The target, an RNA-binding protein from Pseudomonadota: MSEHAASMRIDKWLWAARFYKTRSLAAQAVEGGRVRINDQRVKPAKDVRVGDEVTVHIGELEWIVVVRALSAQRRSAPEAQQLYEEREESRAKRAEAVARRKQKLDPYRVERGRPTKKDRRAIRRFIEGG

The starting design, a 63-residue minibinder: PPPKRFTEEYKEVFFVFAAQARSFEEFLKLPLEYLYIRGTDEEVAAARALYQELKEEAAREQQ

The two are predicted to dock like this:
């Protein structure tokens, strides 16, 4: 398989899948323990294959995906999304993390998550700098 | 001066959500709750500018 390798480095795959802006950031994330393949911590050069389950931590958020394709190139965002299939529980876990963060950070922000007429006026007249 | 919310974590989370979103409207819905975006006109404008920069950069990568 000349162009169609059976595996590729996890750091390059993460970059191609657009989980990280640069190859260097992807490698740092793997080295820092934010990426697992089949539930095991790996090094940046570790090979990943179609069918592997990859877990990616970005901030407090987690993506759990199954590798569907390999690509040596980073293509458009829609094409990059075709490289994986997100697990059903992945979105649920992420939603829970978002809810927990929102509750802990700012009660008044919960009220402003859907602005009323009064809130929209206040937003437009932002005076925090004064 | 730019909001203090443009930390390294913010940029990384911003990037992945921007990459997955098909429009700024969709994007804004995703990070509002997580990124602690207050939704002021100024904050939304800053987010739109950064989102646009990321999309333009991605387009240049495709050459």
């Amino acid at each position: 398989m000349s162009e169609h390798a059976a595996s590729m480095r996890i750091d390059k795959w993460l970059w191609a899948a657009r989980f990280y802006k640069t190859r260097s950031l992807a490698a740092q994330a793997v080295e820092g323990g934010r990426v697992r393949i089949n539930d095991q911590r790996v090094k940046p050069a570790k090979d990943v294959r179609v069918g592997d389950e990859v877990t990616v931590h970005i901030g407090e958020l987690e993506w759990i995906v199954v590798v569907r394709a390999l690509s040596a190139q980073r293509r458009s965002a829609p094409e990059a999304q075709q490289l994986y299939e997100e697990r059903e529980e992945s979105r649920a876990k992420r939603a829970e993390a978002v809810a927990r963060r929102k509750q802990k950070l700012d009660p008044y922000r919960v009220e402003r998550g859907r602005p009323t007429k009064k809130d929209r006026r206040a937003i437009r007249r932002f005076i925090e700098g004064g | 001066p730019p909001p203090k919310r443009f930390t390294e974590e913010y940029k990384e989370v911003f990037f992945v959500f921007a990459a997955q979103a098909r429009s700024f409207e969709e994007f804004l819905k995703l990070p509002l709750e997580y990124l602690y975006i207050r939704g002021t006109d100024e904050e939304v404008a800053a987010a739109r500018a950064l989102y646009q920069e990321l999309k333009e950069e991605a387009a240049r990568e495709q050459q």

The site combined a hydrophobic patch (target Phe19, Ile58, Leu61 and Trp63) with two basic flanks: target Arg18, Lys21 and Arg74, and a helix carrying target Arg94, Val98, Arg101 and Lys102. The binder laid its first helix across the patch, its second against the target helix, and its third beside the other flank.

All structures and binding effects here were computed, not measured. Each variant was built on the best design so far, called the reference. Swapped residues are always the binder's, and their contact partners the target's.

The first variant changed glutamate 9 to aspartate and tyrosine 36 to lysine. Glu9 had touched Gly59 and formed a salt bridge with Arg101, while Tyr36 lay against Asp106 and Arg109. Following these swaps, the binder was predicted to bind far less tightly. No reliable bound arrangement emerged, so the contacts could not explain why.

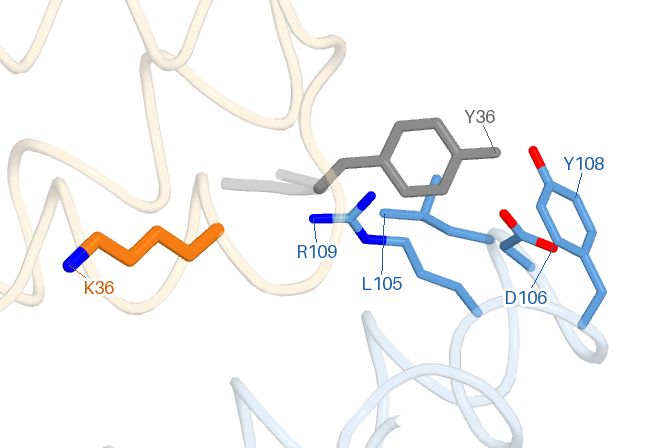
Tyrosine 36 to lysine, overlaid on the reference pose near target Asp106 and Arg109, with the old side chain gray, the new one orange and target residues blue. These views use one predicted model apiece and draw its polar contacts as dashes; a bond that most other predictions lack is treated as absent in the text.

Next came arginine 38 to isoleucine and glycine 39 to proline. These loop residues had pressed against the like-charged Arg109 and grazed Ile123, respectively. When modeled, the pair appeared to impair binding. Neither new residue held a contact, and the binder shifted, losing the salt bridge from its Glu61 to target Arg18. Restricting the loop's backbone may have outweighed any relief of charge repulsion.

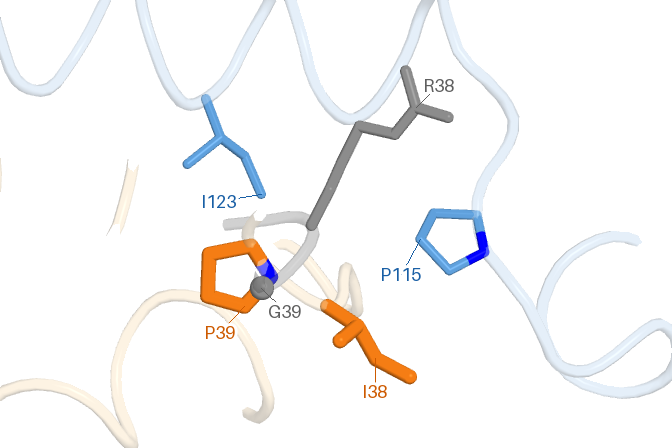
Arginine 38 to isoleucine and glycine 39 to proline, overlaid on the new pose near target Pro115 and Ile123.

Alanine 19 to arginine, where the small side chain had rested on Arg18, was paired with arginine 38 to leucine, beside Arg109. Predicted affinity fell sharply, and the binder could not be placed with confidence. A long, positive side chain facing Arg18 was a plausible but unisolated cause.

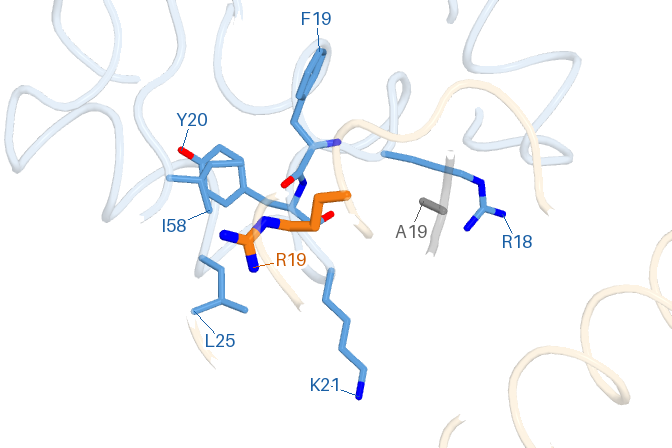
Alanine 19 to arginine, overlaid on the reference pose near target Arg18 and Phe19.

Another variant combined valine 13 to isoleucine, valine 16 to methionine, isoleucine 37 to alanine and glutamate 57 to alanine. Both valines had touched Ile58, and Val16 also Phe19 and Trp63. Glu57 had paired with Lys21, and Ile37 had no regular partner. Together the swaps strongly disfavored predicted binding, leaving no dependable pose. Crowding the hydrophobic patch or losing the salt bridge could have contributed.

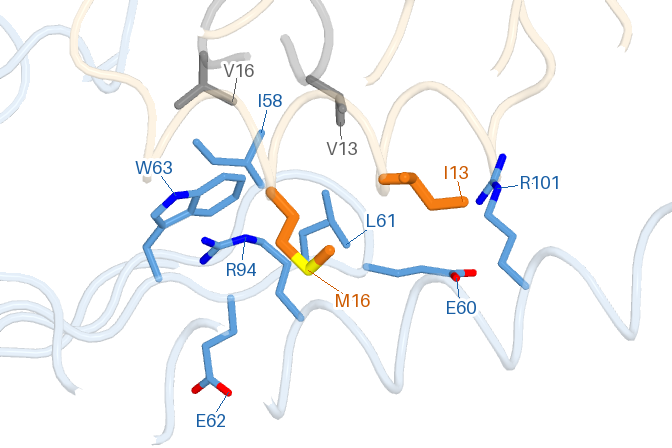
Valine 16 to methionine and valine 13 to isoleucine, overlaid on the reference pose near target Ile58 and Trp63.

Glutamate 9 to serine and glutamate 12 to alanine replaced the salt-bridge partners of Arg101 and Arg34. With both in place, the modeled binder roughly matched the reference. It shifted, with Ser9 just brushing Gly59 and Ala12 brushing Ile58. Those bridges probably added little, as is common where water competes for the charges. The swaps were not kept.

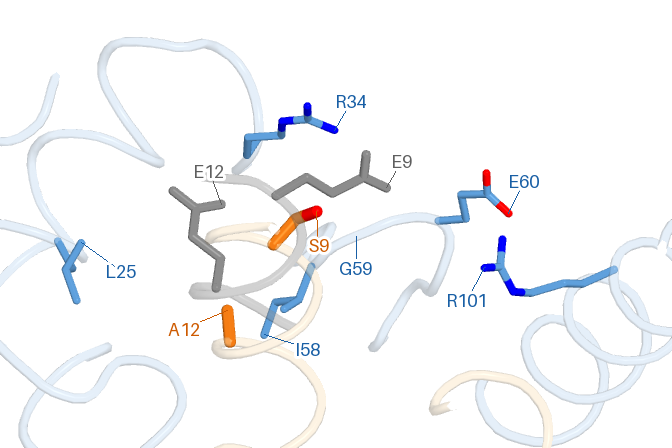
Glutamate 9 to serine and glutamate 12 to alanine, near target Arg34, Ile58, Gly59 and Arg101.

Tyrosine 34 to leucine came with proline 31 to alanine, arginine 38 to glutamine and valine 44 to isoleucine. Tyr34 had hydrogen-bonded to the Glu60 backbone and touched Leu61, Val98 and Arg101; of the others, only Arg38 had a steady partner, Arg109. Following these swaps, the binder was expected to bind far more tightly, and it became the reference.

In a shifted pose, Leu34 sat against Arg94 and Val98, while the other new residues made no lasting contact. Unchanged neighbors also engaged: binder Leu35 met target Val98 and Lys102, and binder Tyr36 met target Leu61. The smaller leucine may have let this segment settle against the target helix, and neutral Gln38 may have relieved repulsion, but no swap could be credited alone.

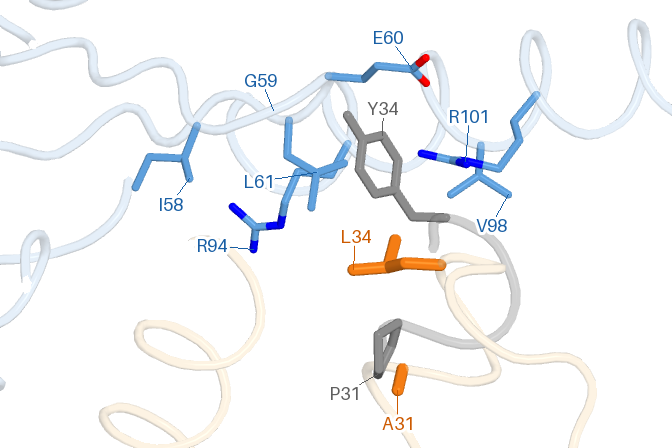
Tyrosine 34 to leucine and proline 31 to alanine, near target Glu60, Leu61, Arg94 and Val98.

On this reference came phenylalanine 15 to leucine, glutamate 43 to serine, glutamate 57 to tyrosine and glutamine 62 to methionine. Phe15 had lain along Arg18, Phe19, Tyr20 and Lys21, Glu57 had paired with Lys21, and Gln62 had touched Arg75; Glu43 was free. The modeled combination appeared to impair binding severely, with no clear placement. Leucine perhaps could not cover the loop as the flat ring had, though a salt bridge was also removed.

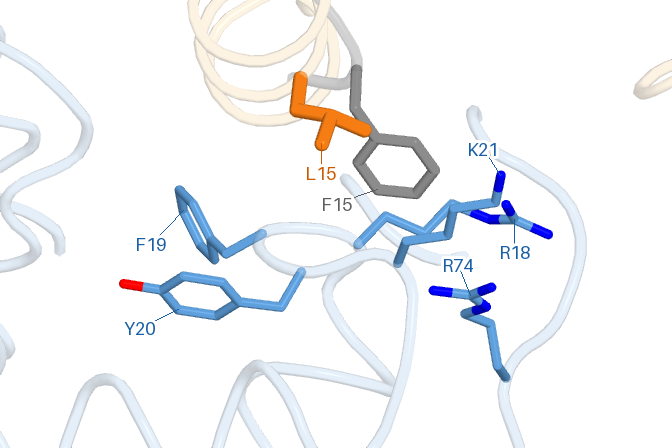
Phenylalanine 15 to leucine, overlaid on the reference pose near target Arg18 through Lys21.

The next swaps were proline 3 to asparagine, glutamate 9 to histidine, glutamine 20 to leucine and glutamate 61 to tyrosine. Pro3 had been free, Glu9 against Gly59, Gln20 hydrogen-bonded to Trp63 and Tyr84, and Glu61 paired with Arg18 and Arg74. Computed affinity dropped steeply. The binder docked differently, with Leu20 against Val98 and Arg101, and His9 and Tyr61 making only glancing contacts. The lost polar bonds may have set its orientation.

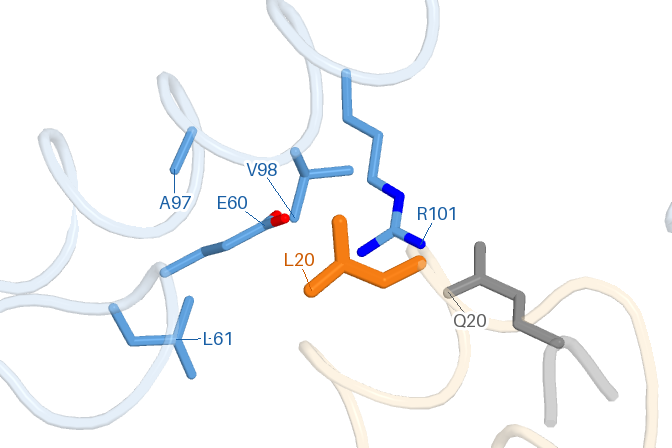
Glutamine 20 to leucine, overlaid on the new pose near target Val98 and Arg101.

Leucine 34 to tryptophan enlarged the residue against Arg94 and Val98, while glutamate 61 to glutamine neutralized the partner of Arg18 and Arg74. These interface swaps disfavored binding in the prediction. In a different pose, Trp34 reached Ile58, Leu61, Glu62, Trp63 and Arg94, while Gln61 held nothing. The ring's broad contact may not have repaid the lost charge pairing.

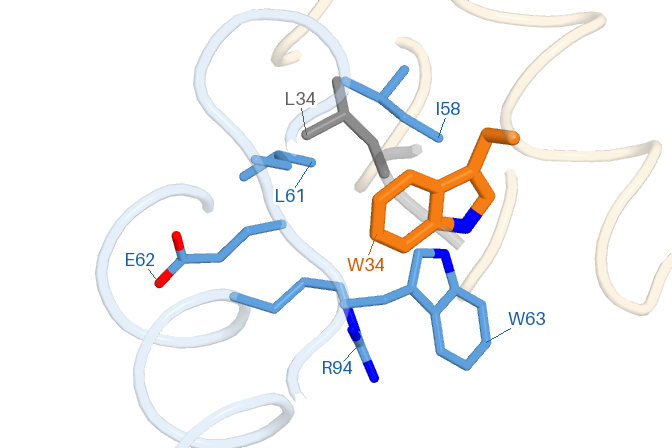
Leucine 34 to tryptophan, overlaid on the new pose near target Ile58, Leu61 and Trp63.

Glutamine 20 to phenylalanine, at the hydrogen bonds to Trp63 and Tyr84, accompanied glutamine 38 to tyrosine, at a position without steady contacts. With both in place, the binder was predicted to underperform the reference by far. It found no settled pose, possibly because phenylalanine added bulk without replacing the amide's hydrogen bonds.

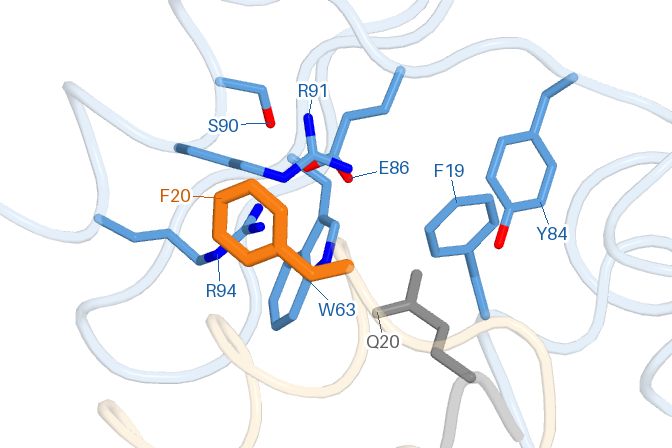
Glutamine 20 to phenylalanine, overlaid on the reference pose near target Trp63 and Tyr84.

Glutamate 42 to arginine and glutamate 43 to leucine altered third-helix residues with no regular partners. After these swaps, the binder was expected to bind far less tightly. Leu43 touched Arg120 and Arg124, Arg42 sat near the like-charged Arg124, and the shifted binder lost the contacts of its Leu34 and Leu35 with target Val98. Removing negative charge probably suited this basic target poorly.

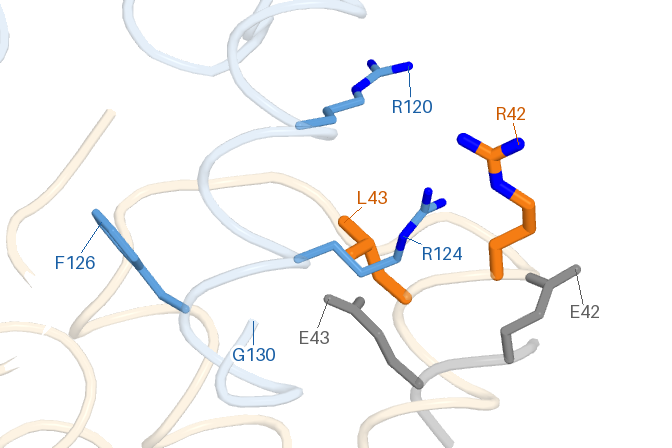
Glutamate 43 to leucine and glutamate 42 to arginine, near target Arg120 and Arg124.

Alanine 19 to arginine returned, now with leucine 34 to methionine. Ala19 had touched Arg18 and hydrogen-bonded through its backbone to Gln81; Leu34 had touched Arg94 and Val98. In the model, the pair appeared to impair binding greatly. Again no credible pose emerged, strengthening the suspicion that arginine fitted badly at position 19.

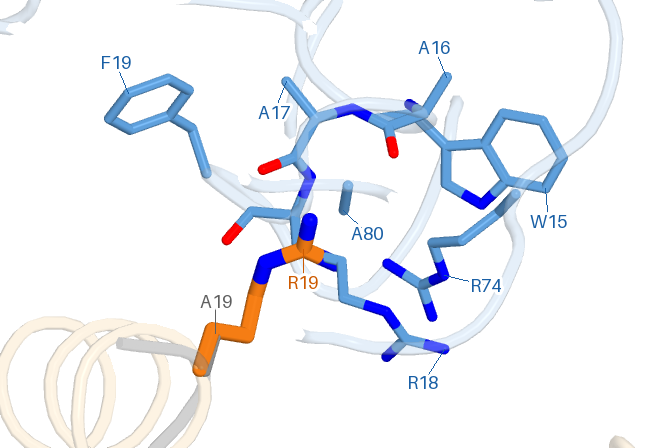
Alanine 19 to arginine, overlaid on the reference pose near target Arg18 and Arg74.

Valine 13 to leucine, against Ile58 and Leu61, was paired with glutamate 61 to tyrosine, opposite Arg18 and Arg74. Predicted affinity decreased greatly. Leu13 kept only Leu61, Tyr61 had no steady partner, and the shift cost binder Ala19 and Leu35 their packing. As before, losing the acid at position 61 was a reasonable suspect, though leucine's shape might also have mattered.

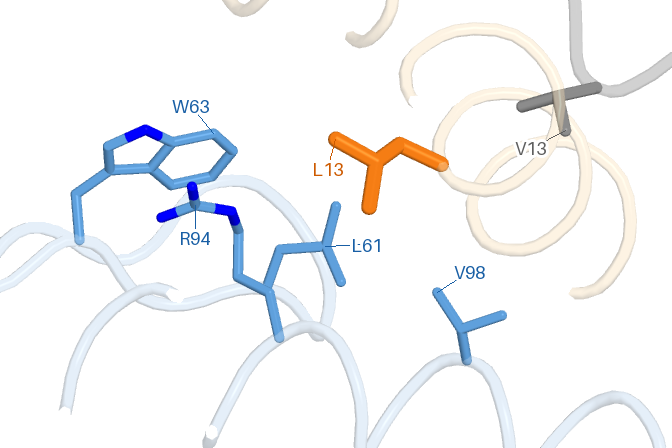
Valine 13 to leucine, overlaid on the new pose near target Leu61 and Trp63.

Then came glutamate 9 to proline, alanine 19 to leucine, leucine 34 to arginine and glutamate 42 to aspartate. Glu9 had touched Gly59, Ala19 had met Arg18 and Gln81, and Leu34 had met Arg94 and Val98; Glu42 was free. This set strongly disfavored computed binding and gave no trustworthy placement. Proline in a helix, bulk at position 19 and positive charge facing Arg94 were all possible causes.

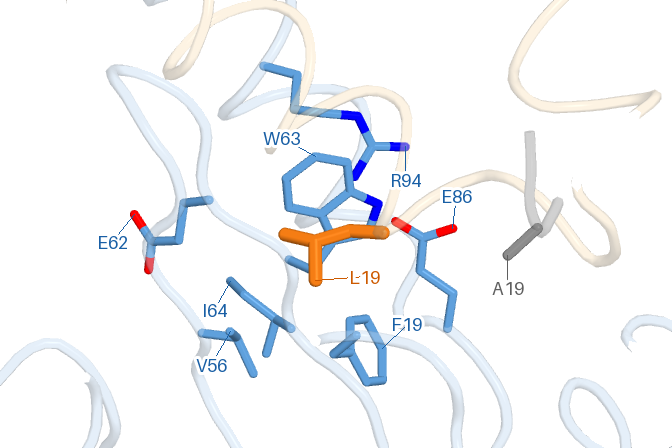
Alanine 19 to leucine, overlaid on the reference pose near target Phe19 and Trp63.

Another variant joined proline 3 to glutamate, glutamate 12 to tyrosine, leucine 34 to lysine and leucine 35 to glutamine. Pro3 had been free, Glu12 had grazed Leu25 and Ile58, and both leucines had rested on Val98. With these in place, the modeled binder fell far short of the reference. It docked differently: Glu3 paired with Arg18 and Arg74, Tyr12 met Lys102, Lys34 grazed Gly59 and Gln35 bonded to Arg34. Making both leucines polar may have released a hydrophobic anchor.

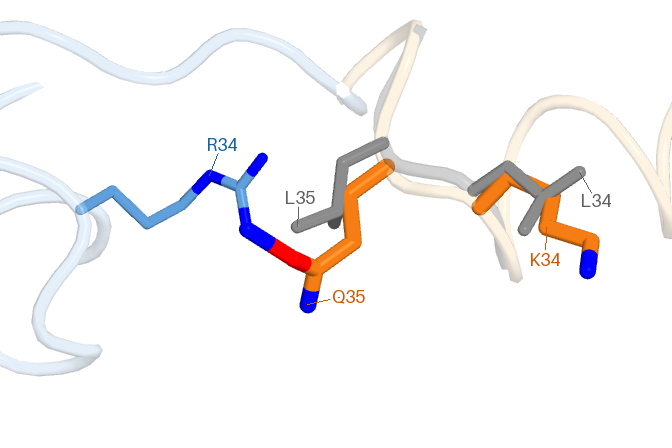
Leucine 35 to glutamine and leucine 34 to lysine, overlaid on the new pose near target Arg34.

Glutamate 9 to arginine, phenylalanine 15 to alanine and alanine 19 to serine came with glutamate 42 to methionine. The first three had touched Gly59, the Arg18 to Lys21 loop, and Arg18 and Gln81, respectively. Following these swaps, the binder was predicted to bind far more weakly, and its position was uncertain. Losing the Phe15 ring was again one plausible cause among several.

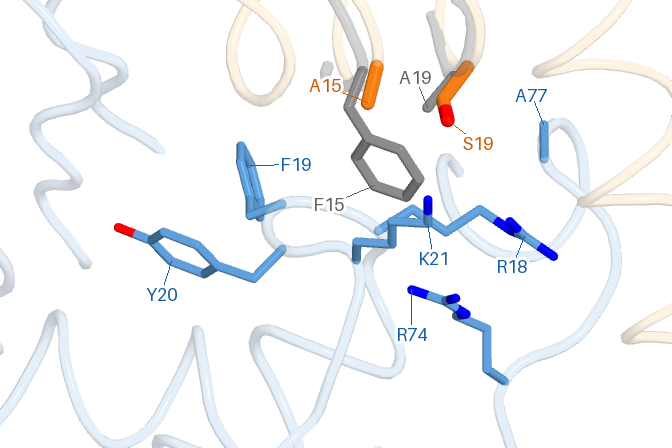
Alanine 19 to serine and phenylalanine 15 to alanine, overlaid on the reference pose near target Arg18 through Lys21.

Arginine 5 to glutamate, at a position without steady contacts, accompanied leucine 35 to tyrosine, against Val98 and Lys102. When modeled, this pair appeared to enhance binding, and it was carried into the reference. Tyr35 lay against Arg101, Lys102 and Leu105 and hydrogen-bonded through its backbone to Arg101. Its ring probably suited the leucine and the long aliphatic stems of the basic residues. Glu5 held no contact but may have helped through overall charge.

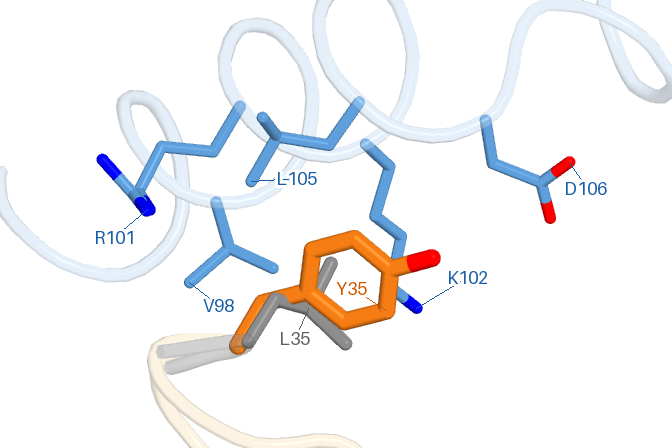
Leucine 35 to tyrosine, near target Arg101, Lys102 and Leu105.

A further variant combined tyrosine 10 to alanine, leucine 34 to tyrosine, tyrosine 35 to glycine and alanine 45 to glutamate. Tyr10 had hydrogen-bonded to Arg101, Leu34 and Tyr35 had lined the target helix, and Ala45 was free. Predicted affinity about matched the reference, which was retained. Ala10 and Glu45 held nothing and Gly35 only brushed Arg101, but Tyr34 touched Leu61 and Val98 and hydrogen-bonded to Arg94. Gains there may have offset the losses.

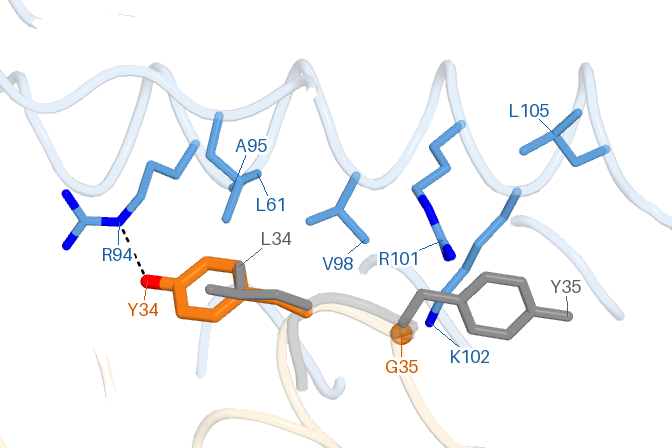
Leucine 34 to tyrosine and tyrosine 35 to glycine, near target Leu61, Arg94, Val98 and Arg101.

The best design overall was that retained reference: PPPKEFTEEYKEVFFVFAAQARSFEEFLKLALELYYIQGTDEEIAAARALYQELKEEAAREQQ

It differed from the start by Glu5, Ala31, Leu34, Tyr35, Gln38 and Ile44, and was predicted to bind far more tightly, through a confidently modeled interface.

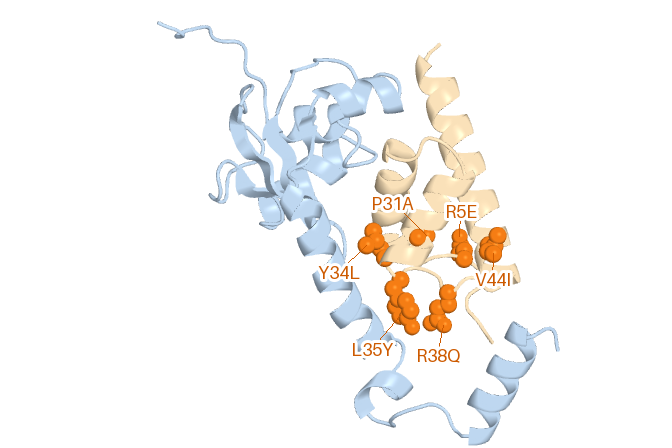
The final complex, with the target pale blue, the binder pale orange and side chains that differ from the start as orange spheres.

Since the swaps came in groups, preferences at single positions remained inferences. The predictions favored a binder with hydrophobic Val13, Val16 and Phe17 on the central patch, aromatic Phe15 along the target's Arg18 loop, a small Ala19, and a Gln20 amide bonding to target Trp63 and Tyr84. On the flanks, they favored acids at binder positions 57 and 61 facing target Lys21, Arg18 and Arg74, and leucine or tyrosine at 34 with tyrosines at 35 and 36 against the target helix. Binder positions 9 and 12 tolerated small residues. The predictions went against variants that enlarged positions 13, 16 or 19, removed the ring at 15, made 20 hydrophobic, put positive charge at 34, or gave up the third helix's acids.